The target was a class III aminotransferase from Salinivibrio: MTDTRTIMVAPNGARLQPSQHHAVPIDTPSLIDCLQACADAGAAMAHIHARDESGAHSLDPILNRRLYQQVQDAVGDRMVIQLTTEAVGRYRPSEQIALVKAVKPEAVSIALRELVPDPSETTEARTFFAWLHHHAVYTQFILYHPQDVARYRQLRHSGIIPPKGHHLLFVAGRDQSPPFGHPEDIIAMWQALPDHDNLRWSACAFGHHEIRCLTTAALLGGDIRIGFENNTQRVDQRQAIDNAAQITDLRNTLEKLGYCTKPVQALRQTMTQSF

The starting design was a 94-residue minibinder: MKRLYDKNVYYSFKKALNELEEIVENDPDKTEEEKKRAKDIIDFYKELVDLVGKALIWKAGLTEEEAEEKYNKLSEEEKKELFDEKMDSLKDYQ

Modelled complex:
Amino acid sequence: MTDTRTIMVAPNGARLQPSQHHAVPIDTPSLIDCLQACADAGAAMAHIHARDESGAHSLDPILNRRLYQQVQDAVGDRMVIQLTTEAVGRYRPSEQIALVKAVKPEAVSIALRELVPDPSETTEARTFFAWLHHHAVYTQFILYHPQDVARYRQLRHSGIIPPKGHHLLFVAGRDQSPPFGHPEDIIAMWQALPDHDNLRWSACAFGHHEIRCLTTAALLGGDIRIGFENNTQRVDQRQAIDNAAQITDLRNTLEKLGYCTKPVQALRQTMTQSF
Amino acid sequence: MKRLYDKNVYYSFKKALNELEEIVENDPDKTEEEKKRAKDIIDFYKELVDLVGKALIWKAGLTEEEAEEKYNKLSEEEKKELFDEKMDSLKDYQ
Repeated sequence: MTDTRTIMVAPNGARLQPSQHHAVPIDTPSLIDCLQACADAGAAMAHIHARDESGAHSLDPILNRRLYQQVQDAVGDRMVIQLTTEAVGRYRPSEQIALVKAVKPEAVSIALRELVPDPSETTEARTFFAWLHHHAVYTQFILYHPQDVARYRQLRHSGIIPPKGHHLLFVAGRDQSPPFGHPEDIIAMWQALPDHDNLRWSACAFGHHEIRCLTTAALLGGDIRIGFENNTQRVDQRQAIDNAAQITDLRNTLEKLGYCTKPVQALRQTMTQSF
Repeated sequence: MKRLYDKNVYYSFKKALNELEEIVENDPDKTEEEKKRAKDIIDFYKELVDLVGKALIWKAGLTEEEAEEKYNKLSEEEKKELFDEKMDSLKDYQ
């Protein structure tokens, strides 16, 4: 049996509009249809953003609770649904926390640099991370640079982040100009985490080098997040058809390297065992 | 099952990609377009295998020279097993 890799899809993100790419799913019916196709292509997890009536990213708890329930009802037997907490420069940690408590998702993603912006003030974060662990919310900590990895390690060793119930995401390219991720970005974060053999981690990458970056992550033993949140271009820089097509291309590459995709039932077993 | 990208697998994968490149270059049934497309894919894998291999050697606390010496001390049977596994993964390009 060859090694397995979990494919996660991030189909919409905070910023992409249908006028820029007609297949970006920003309303509920389109998101559900997209996620069904992504599950058919081999994704077992979905990272979703709610959009308000203007198409803007929103952390409104009522909007997100309704979206999360609708998506969970429609595709939750095929995929783990992960709630975003992305601040987009507008939302404070208290608002991110209130959102997660209102939705009570199966899985959540949290950028440590957003949730703990002041290193001298960790009380709110400590209480929240304990709450996540107590409620068995599978928590993904988002890291952008080796310094974020060092910060994650400090928070774990001090007990602010519980030792169980979480996994990591390495994001390549977000803070670069132009914002194109490279394989070396992922390697640098991987090198900064010497105990990565005892943790699950994934990578995503902005820009048209996405497949190169995700292949690098797979070769290092990580899982993969792909989708229009980070990139709408194929390797040849032409516009991608849709999220499911990008997953199909990724899966073909992974299979040629000897990796099988992990189905949702096996992913949920891994998540349960992580607590 | 052996980890795909521990330090020993790195050398076997590099060897398999070099072998595949020669197979493609010398294939009388491939057009020049087919050869170019296959070489582009092989180059893509070579670049990433090189980057990952160096990272794995670093993780093991070795220089590249030390890692190569350790690989060369494997039995021919062990090297063949690793090589054959990688060649099988690449069969669609052969």

The site was mostly helical. The binder's second helix lay across target Thr215, Leu219 and Leu220, with Arg212 near one end and Trp190 and Gln191 near the other. Additional contacts reached target Lys256 and Leu257. Below, residues numbered above 100 always belong to the target, and the rest belong to the binder unless stated otherwise.

All structures and outcomes here were computed, and none was confirmed by experiment. Each mutant was built on and compared with the best design so far, called the parent sequence.

The first mutant combined V52Y and Y93G. Val52 had rested against target Leu219 and Leu220, and Tyr93 against Lys256. Predicted affinity was severely compromised. No reliable binding position emerged, perhaps because tyrosine crowded the leucines, though removing the Tyr93 side chain could also have mattered.

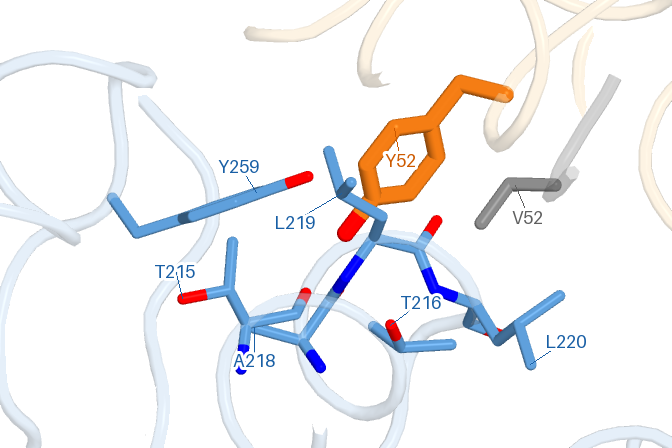
V52Y overlaid on the parent pose near target Leu219 and Leu220, with the old side chain gray, the new one orange and target residues blue. These views use one predicted model apiece and draw its polar contacts as dashes; the text goes by what most predictions agree on, which may be fewer bonds.

V52I and A55Q enlarged that same valine and the alanine touching target Trp190. This mutant was expected to be far less able to bind. It could not be placed with confidence, which may mean that one or both positions had little spare room.

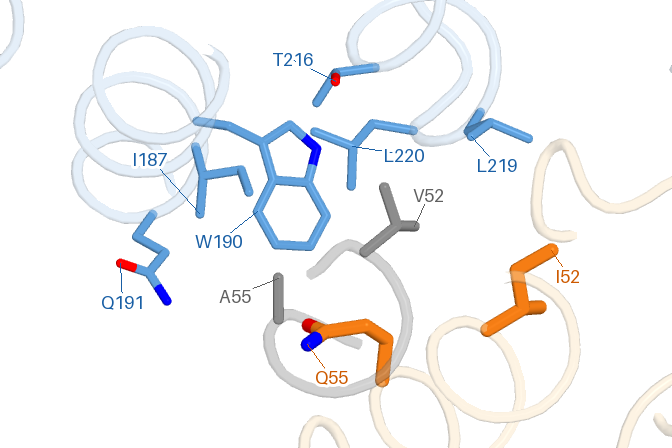
V52I and A55Q overlaid on the parent pose near target Trp190, Leu219 and Leu220.

Next came L48A and K59W. Leu48 had contacted target Pro183, Arg212 and Thr215, while Lys59 lay against Trp190, hydrogen-bonded to His196 and formed a salt bridge with Asp197. Following these changes, modelled binding was greatly reduced. The pose was uncertain, and either lost nonpolar bulk or lost charge could have been responsible.

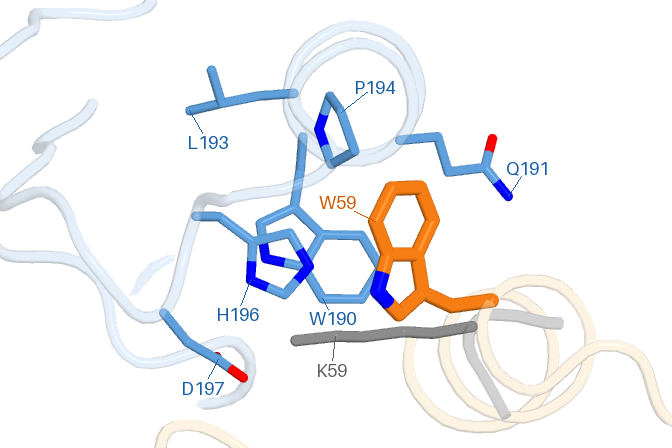
K59W near target Trp190, His196 and Asp197.

E47G and L48S replaced Glu47, the salt-bridge partner of target Arg212, and the leucine beside it. The pair pushed predicted binding sharply downward. Gly47 made no lasting contact, Ser48 only grazed the target, and the binder shifted, taking Tyr45 off Leu257. Small side chains apparently could not hold this stretch in place.

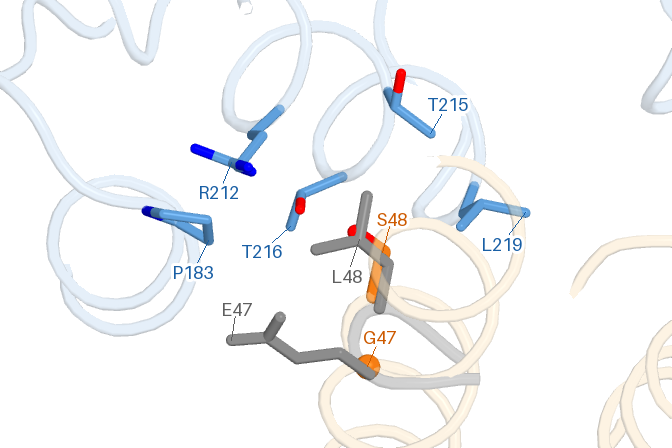
E47G and L48S near target Pro183, Arg212 and Thr215.

A55R changed only the alanine against target Trp190. The prediction flagged a large loss of affinity. With no dependable pose, the reason remained an inference: a long, charged side chain probably did not fit where a methyl group had sat.

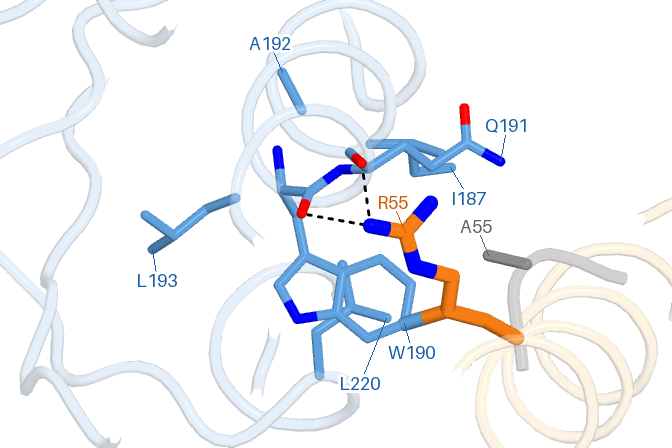
A55R near target Ile187, Trp190 and Gln191.

Y5F and A55Y altered the tyrosine on target Leu219 and the alanine on Trp190. Computed affinity was compromised. Phe5 kept its contact, while Tyr55 spread across Ile187, Trp190 and Gln191, and Leu51 traded Glu184 for Ile187. The added ring may have disturbed the seating of the helix despite touching more of the target.

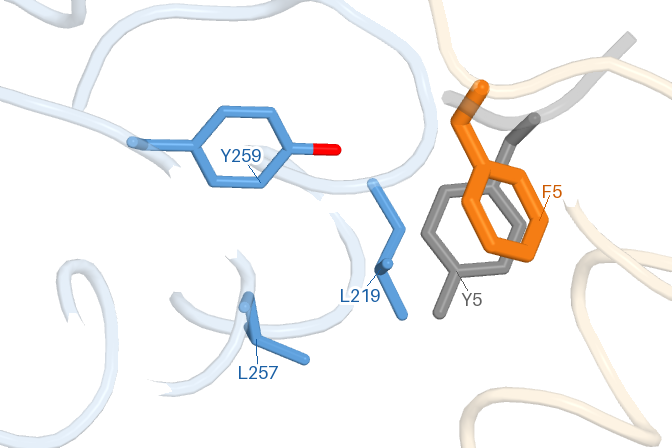
Y5F near target Leu219, Leu257 and Tyr259.

L51H replaced the leucine lying against target Glu184. The change was predicted to leave the binder much less able to bind. His51 merely brushed Glu184 and Ile187, and Lys59 lost its hydrogen bond to His196. Despite the nearby acid, this position seemed to suit nonpolar packing better than a polar ring.

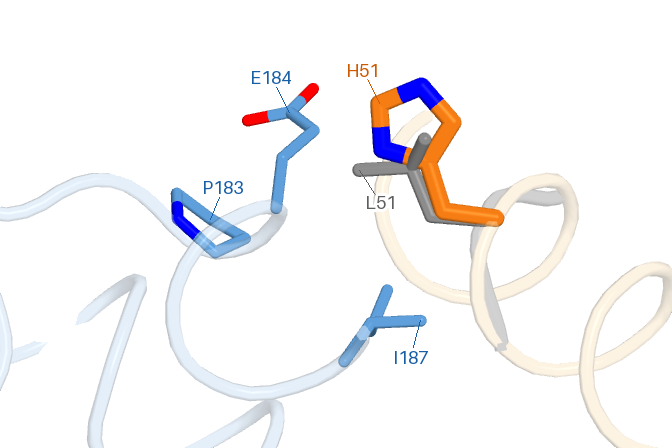
L51H near target Pro183, Glu184 and Ile187.

A55Y and D92E changed the alanine on target Trp190 and an aspartate that skimmed Lys256. Afterward, predicted binding was greatly reduced. Tyr55 met Ile187 and Gln191 but missed Trp190, Glu92 found no stable partner, and Leu48 left Pro183. Bulk at position 55 was again a plausible cause.

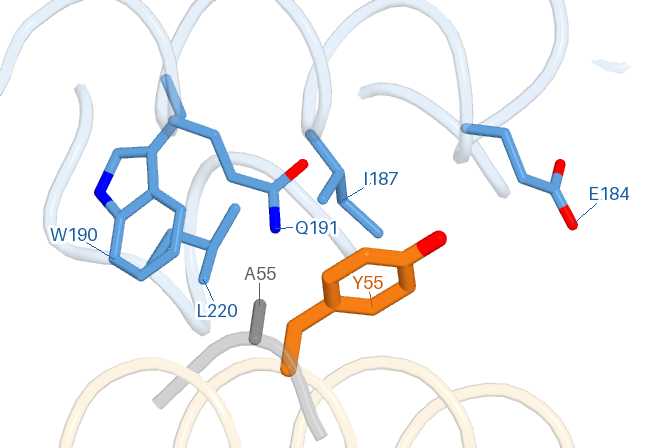
A55Y near target Ile187, Trp190 and Gln191.

Y5F alone removed the hydroxyl from the ring on target Leu219. This pushed modelled binding upward, and the mutant became the parent sequence. Phe5 stayed on Leu219, Leu4 gained the target's Met1 and Thr2, and Phe44 reached Thr253, although the Lys59 hydrogen bond to His196 disappeared. A less polar ring probably suited the leucine better. The result also implicated A55Y in the earlier pairing with Y5F.

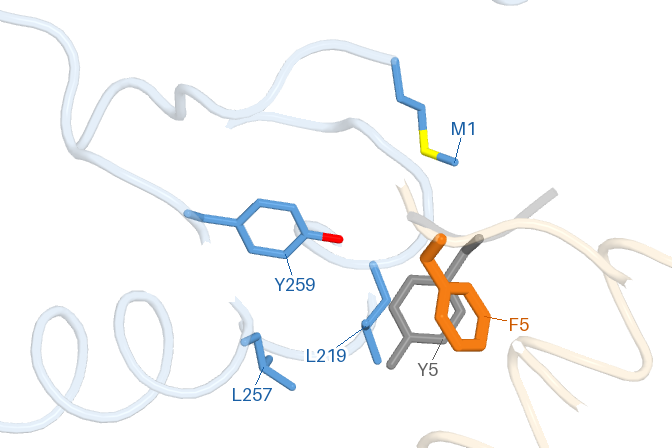
Y5F near target Met1, Leu219, Leu257 and Tyr259.

F44L and L48M followed. Phe44 had covered target Ile211, Arg212, Thr215 and Thr253, and Leu48 had touched Pro183, Arg212 and Thr215. The mutant was flagged for lower predicted affinity. Met48 kept the same partners, but Leu44 reached only Arg212, and an Asp92 salt bridge to Lys256 was lost. The missing ring was a likely cause, though neither change was tried alone.

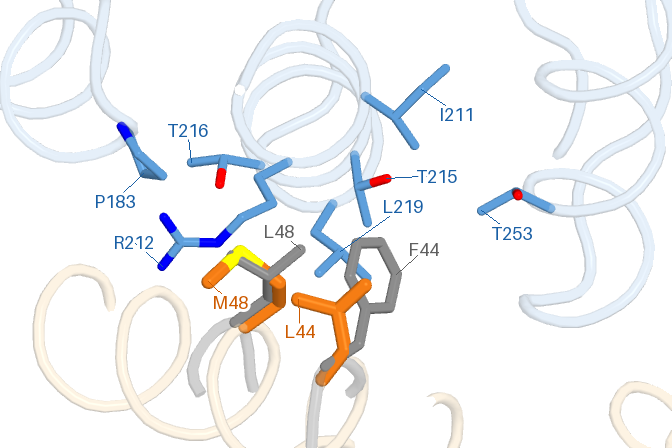
F44L and L48M near target Ile211, Arg212, Thr215 and Thr253.

L48Y and V52W put aromatic rings in place of Leu48, beside target Arg212 and Thr215, and Val52, on Thr216, Leu219 and Leu220. Expected affinity was badly compromised. No trustworthy pose was found, suggesting that the middle of the interface could not accommodate both rings.

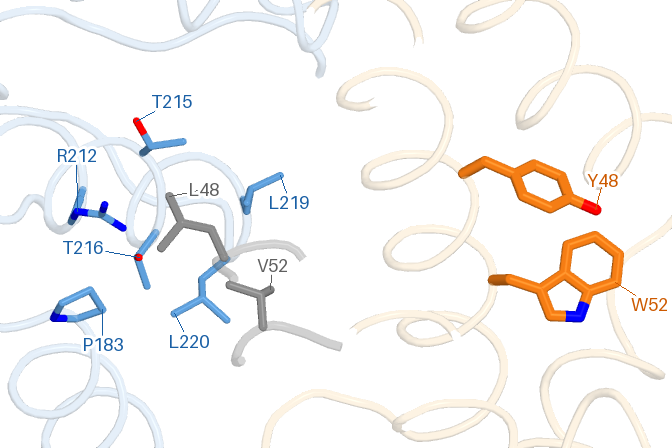
L48Y and V52W overlaid on the parent pose near target Thr215, Leu219 and Leu220.

F13N and Y93L replaced the rings on target Leu257 and Lys256, respectively. The modelled mutant was far less able to bind. Neither new residue held a steady contact, and Leu48 lost Pro183. Polar asparagine was probably a poor partner for Leu257, but its effect could not be separated from that of Y93L.

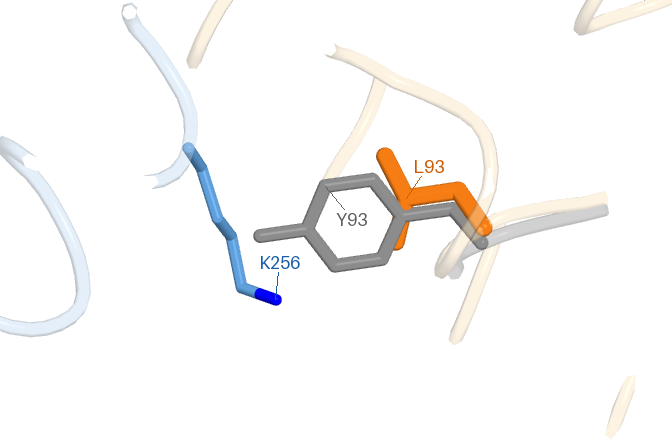
Y93L near target Lys256.

W58K and Y93I changed the tryptophan on target Gln191 and the tyrosine on Lys256. Following this pair, predicted binding was enhanced, and both entered the parent sequence. Lys58 scarcely reached Gln191, while Ile93 stayed against Lys256. Tyr45 and Lys59 gained hydrogen bonds to the backbones of Thr253 and Trp190, respectively, and Ala55 met Ile187, though Leu4 and Leu48 lost some contacts. Shedding bulk may have let the helix settle differently.

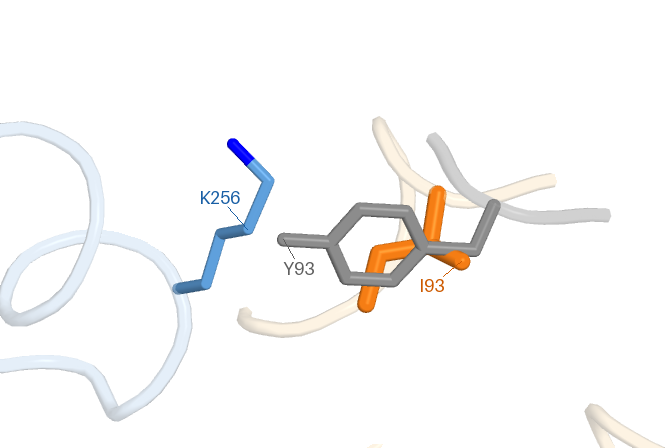
Y93I near target Lys256.

L56V and S89Q altered the leucine on target Trp190 and a serine in glancing contact with Glu255 through Gly258. Together they moved computed binding upward and were carried forward. Val56 retained Trp190, while Gln89 lay against Leu257 and hydrogen-bonded to its backbone. Phe13 also gained Leu219, Leu51 gained Glu184, and Leu90 gained Leu257. Glutamine's longer reach plausibly helped, though the valine may have contributed too.

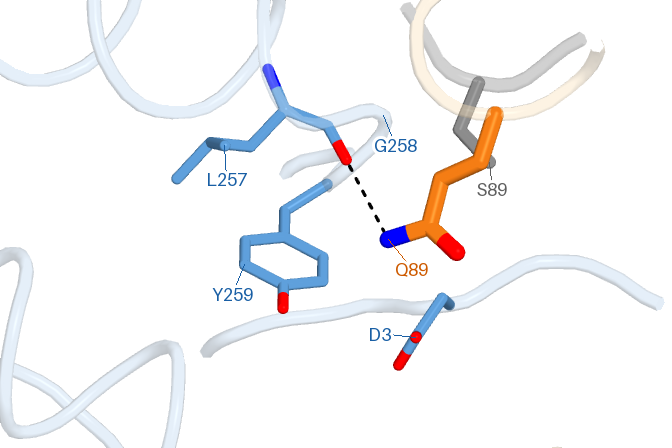
S89Q near target Leu257 and Gly258, with the previous binder overlaid on the new pose.

L48W and K58T replaced the leucine on target Arg212 and Thr215 and the lysine grazing Gln191. The prediction flagged a steep fall in affinity. Trp48 touched Thr215, Leu219 and Leu257 and hydrogen-bonded to Thr216, but the binder moved. Phe13 lost both target leucines and Tyr45 lost its hydrogen bond, so the large ring seemed to make contacts at its neighbors' expense.

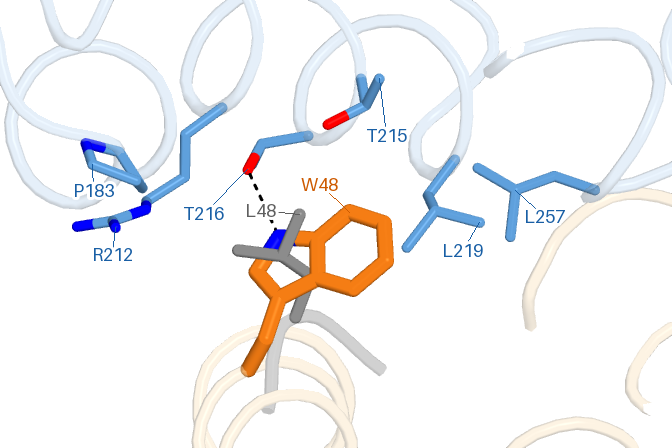
L48W near target Thr215, Thr216, Leu219 and Leu257.

Then came Y45I and L51F. Tyr45 had hydrogen-bonded to target Thr253 and leaned on Lys256 and Leu257, while Leu51 touched Pro183, Glu184 and Ile187. Predicted affinity was essentially unaltered, and the parent sequence stayed. Ile45 kept only Leu257, and Phe51 kept the leucine's partners. Both changes may have been tolerated, or their effects may have cancelled.

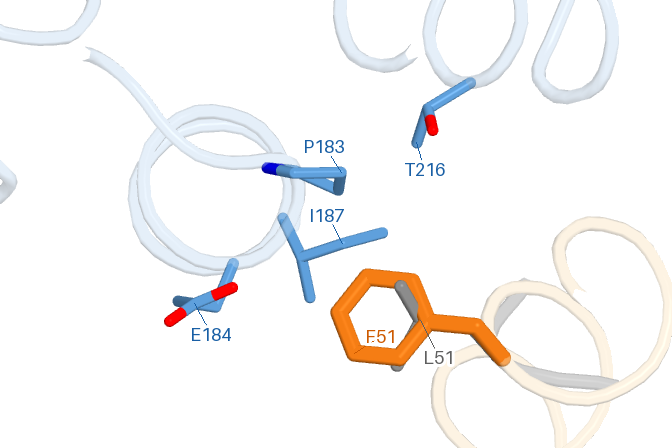
L51F near target Pro183, Glu184 and Ile187.

V49M and V56K lengthened the valines on target Leu219 and Trp190, respectively. This mutant was expected to be much less able to bind. Both positions kept their partners and only the Phe13 contact with Leu219 vanished, so the contacts did little to explain so large a drop.

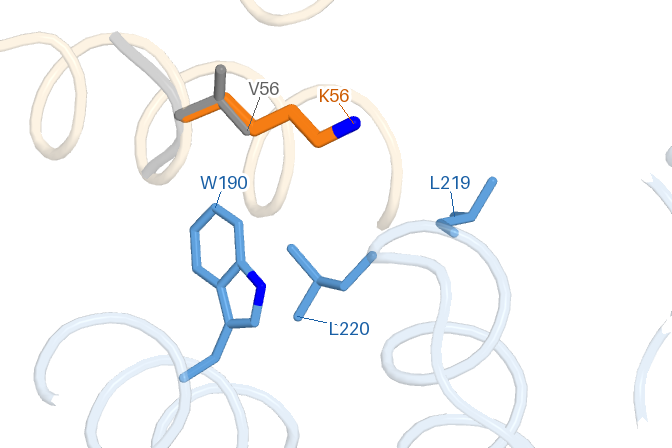
V56K near target Trp190, Leu219 and Leu220.

The best design overall carried Y5F, L56V, W58K, S89Q and Y93I, and its predicted binding ranked far above that of the start: MKRLFDKNVYYSFKKALNELEEIVENDPDKTEEEKKRAKDIIDFYKELVDLVGKAVIKKAGLTEEEAEEKYNKLSEEEKKELFDEKMDQLKDIQ

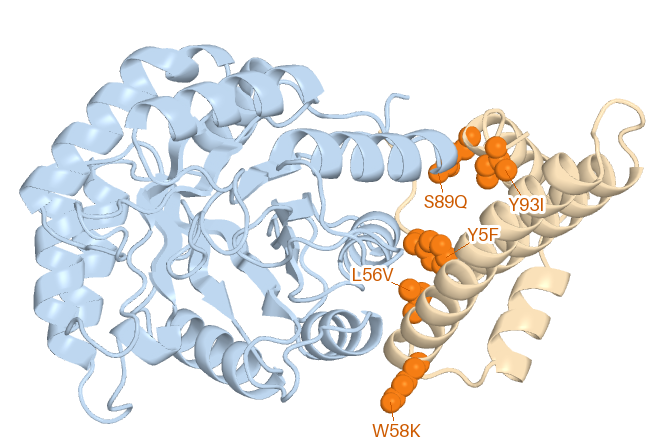
The final complex, with the target pale blue, the binder pale orange and the side chains that differ from the start as orange spheres.

Against this target, the predictions favored a helix with a compact, nonpolar face: Leu48 on target Arg212 and Thr215, Val49 and Val52 around Leu219, Ala55 beside Ile187, and Val56 on Trp190. Position 51 suited leucine and apparently tolerated phenylalanine. Aromatic rings fitted around that core, with Phe44 on Arg212 and Thr215, Phe5 on Leu219, and Phe13 spanning Leu219 and Leu257.

At the edges, the favored design paired Glu47 with target Arg212 and Lys59 with Asp195, rested Ile93 on Lys256, and used Tyr45, Lys59 and Gln89 to hydrogen-bond to the target's backbone. The clearest things to avoid were arginine or tyrosine at position 55 and histidine at 51. Every mutant that replaced Phe13, Phe44, Leu48 or Val52 also lost predicted affinity, although each of those carried two changes.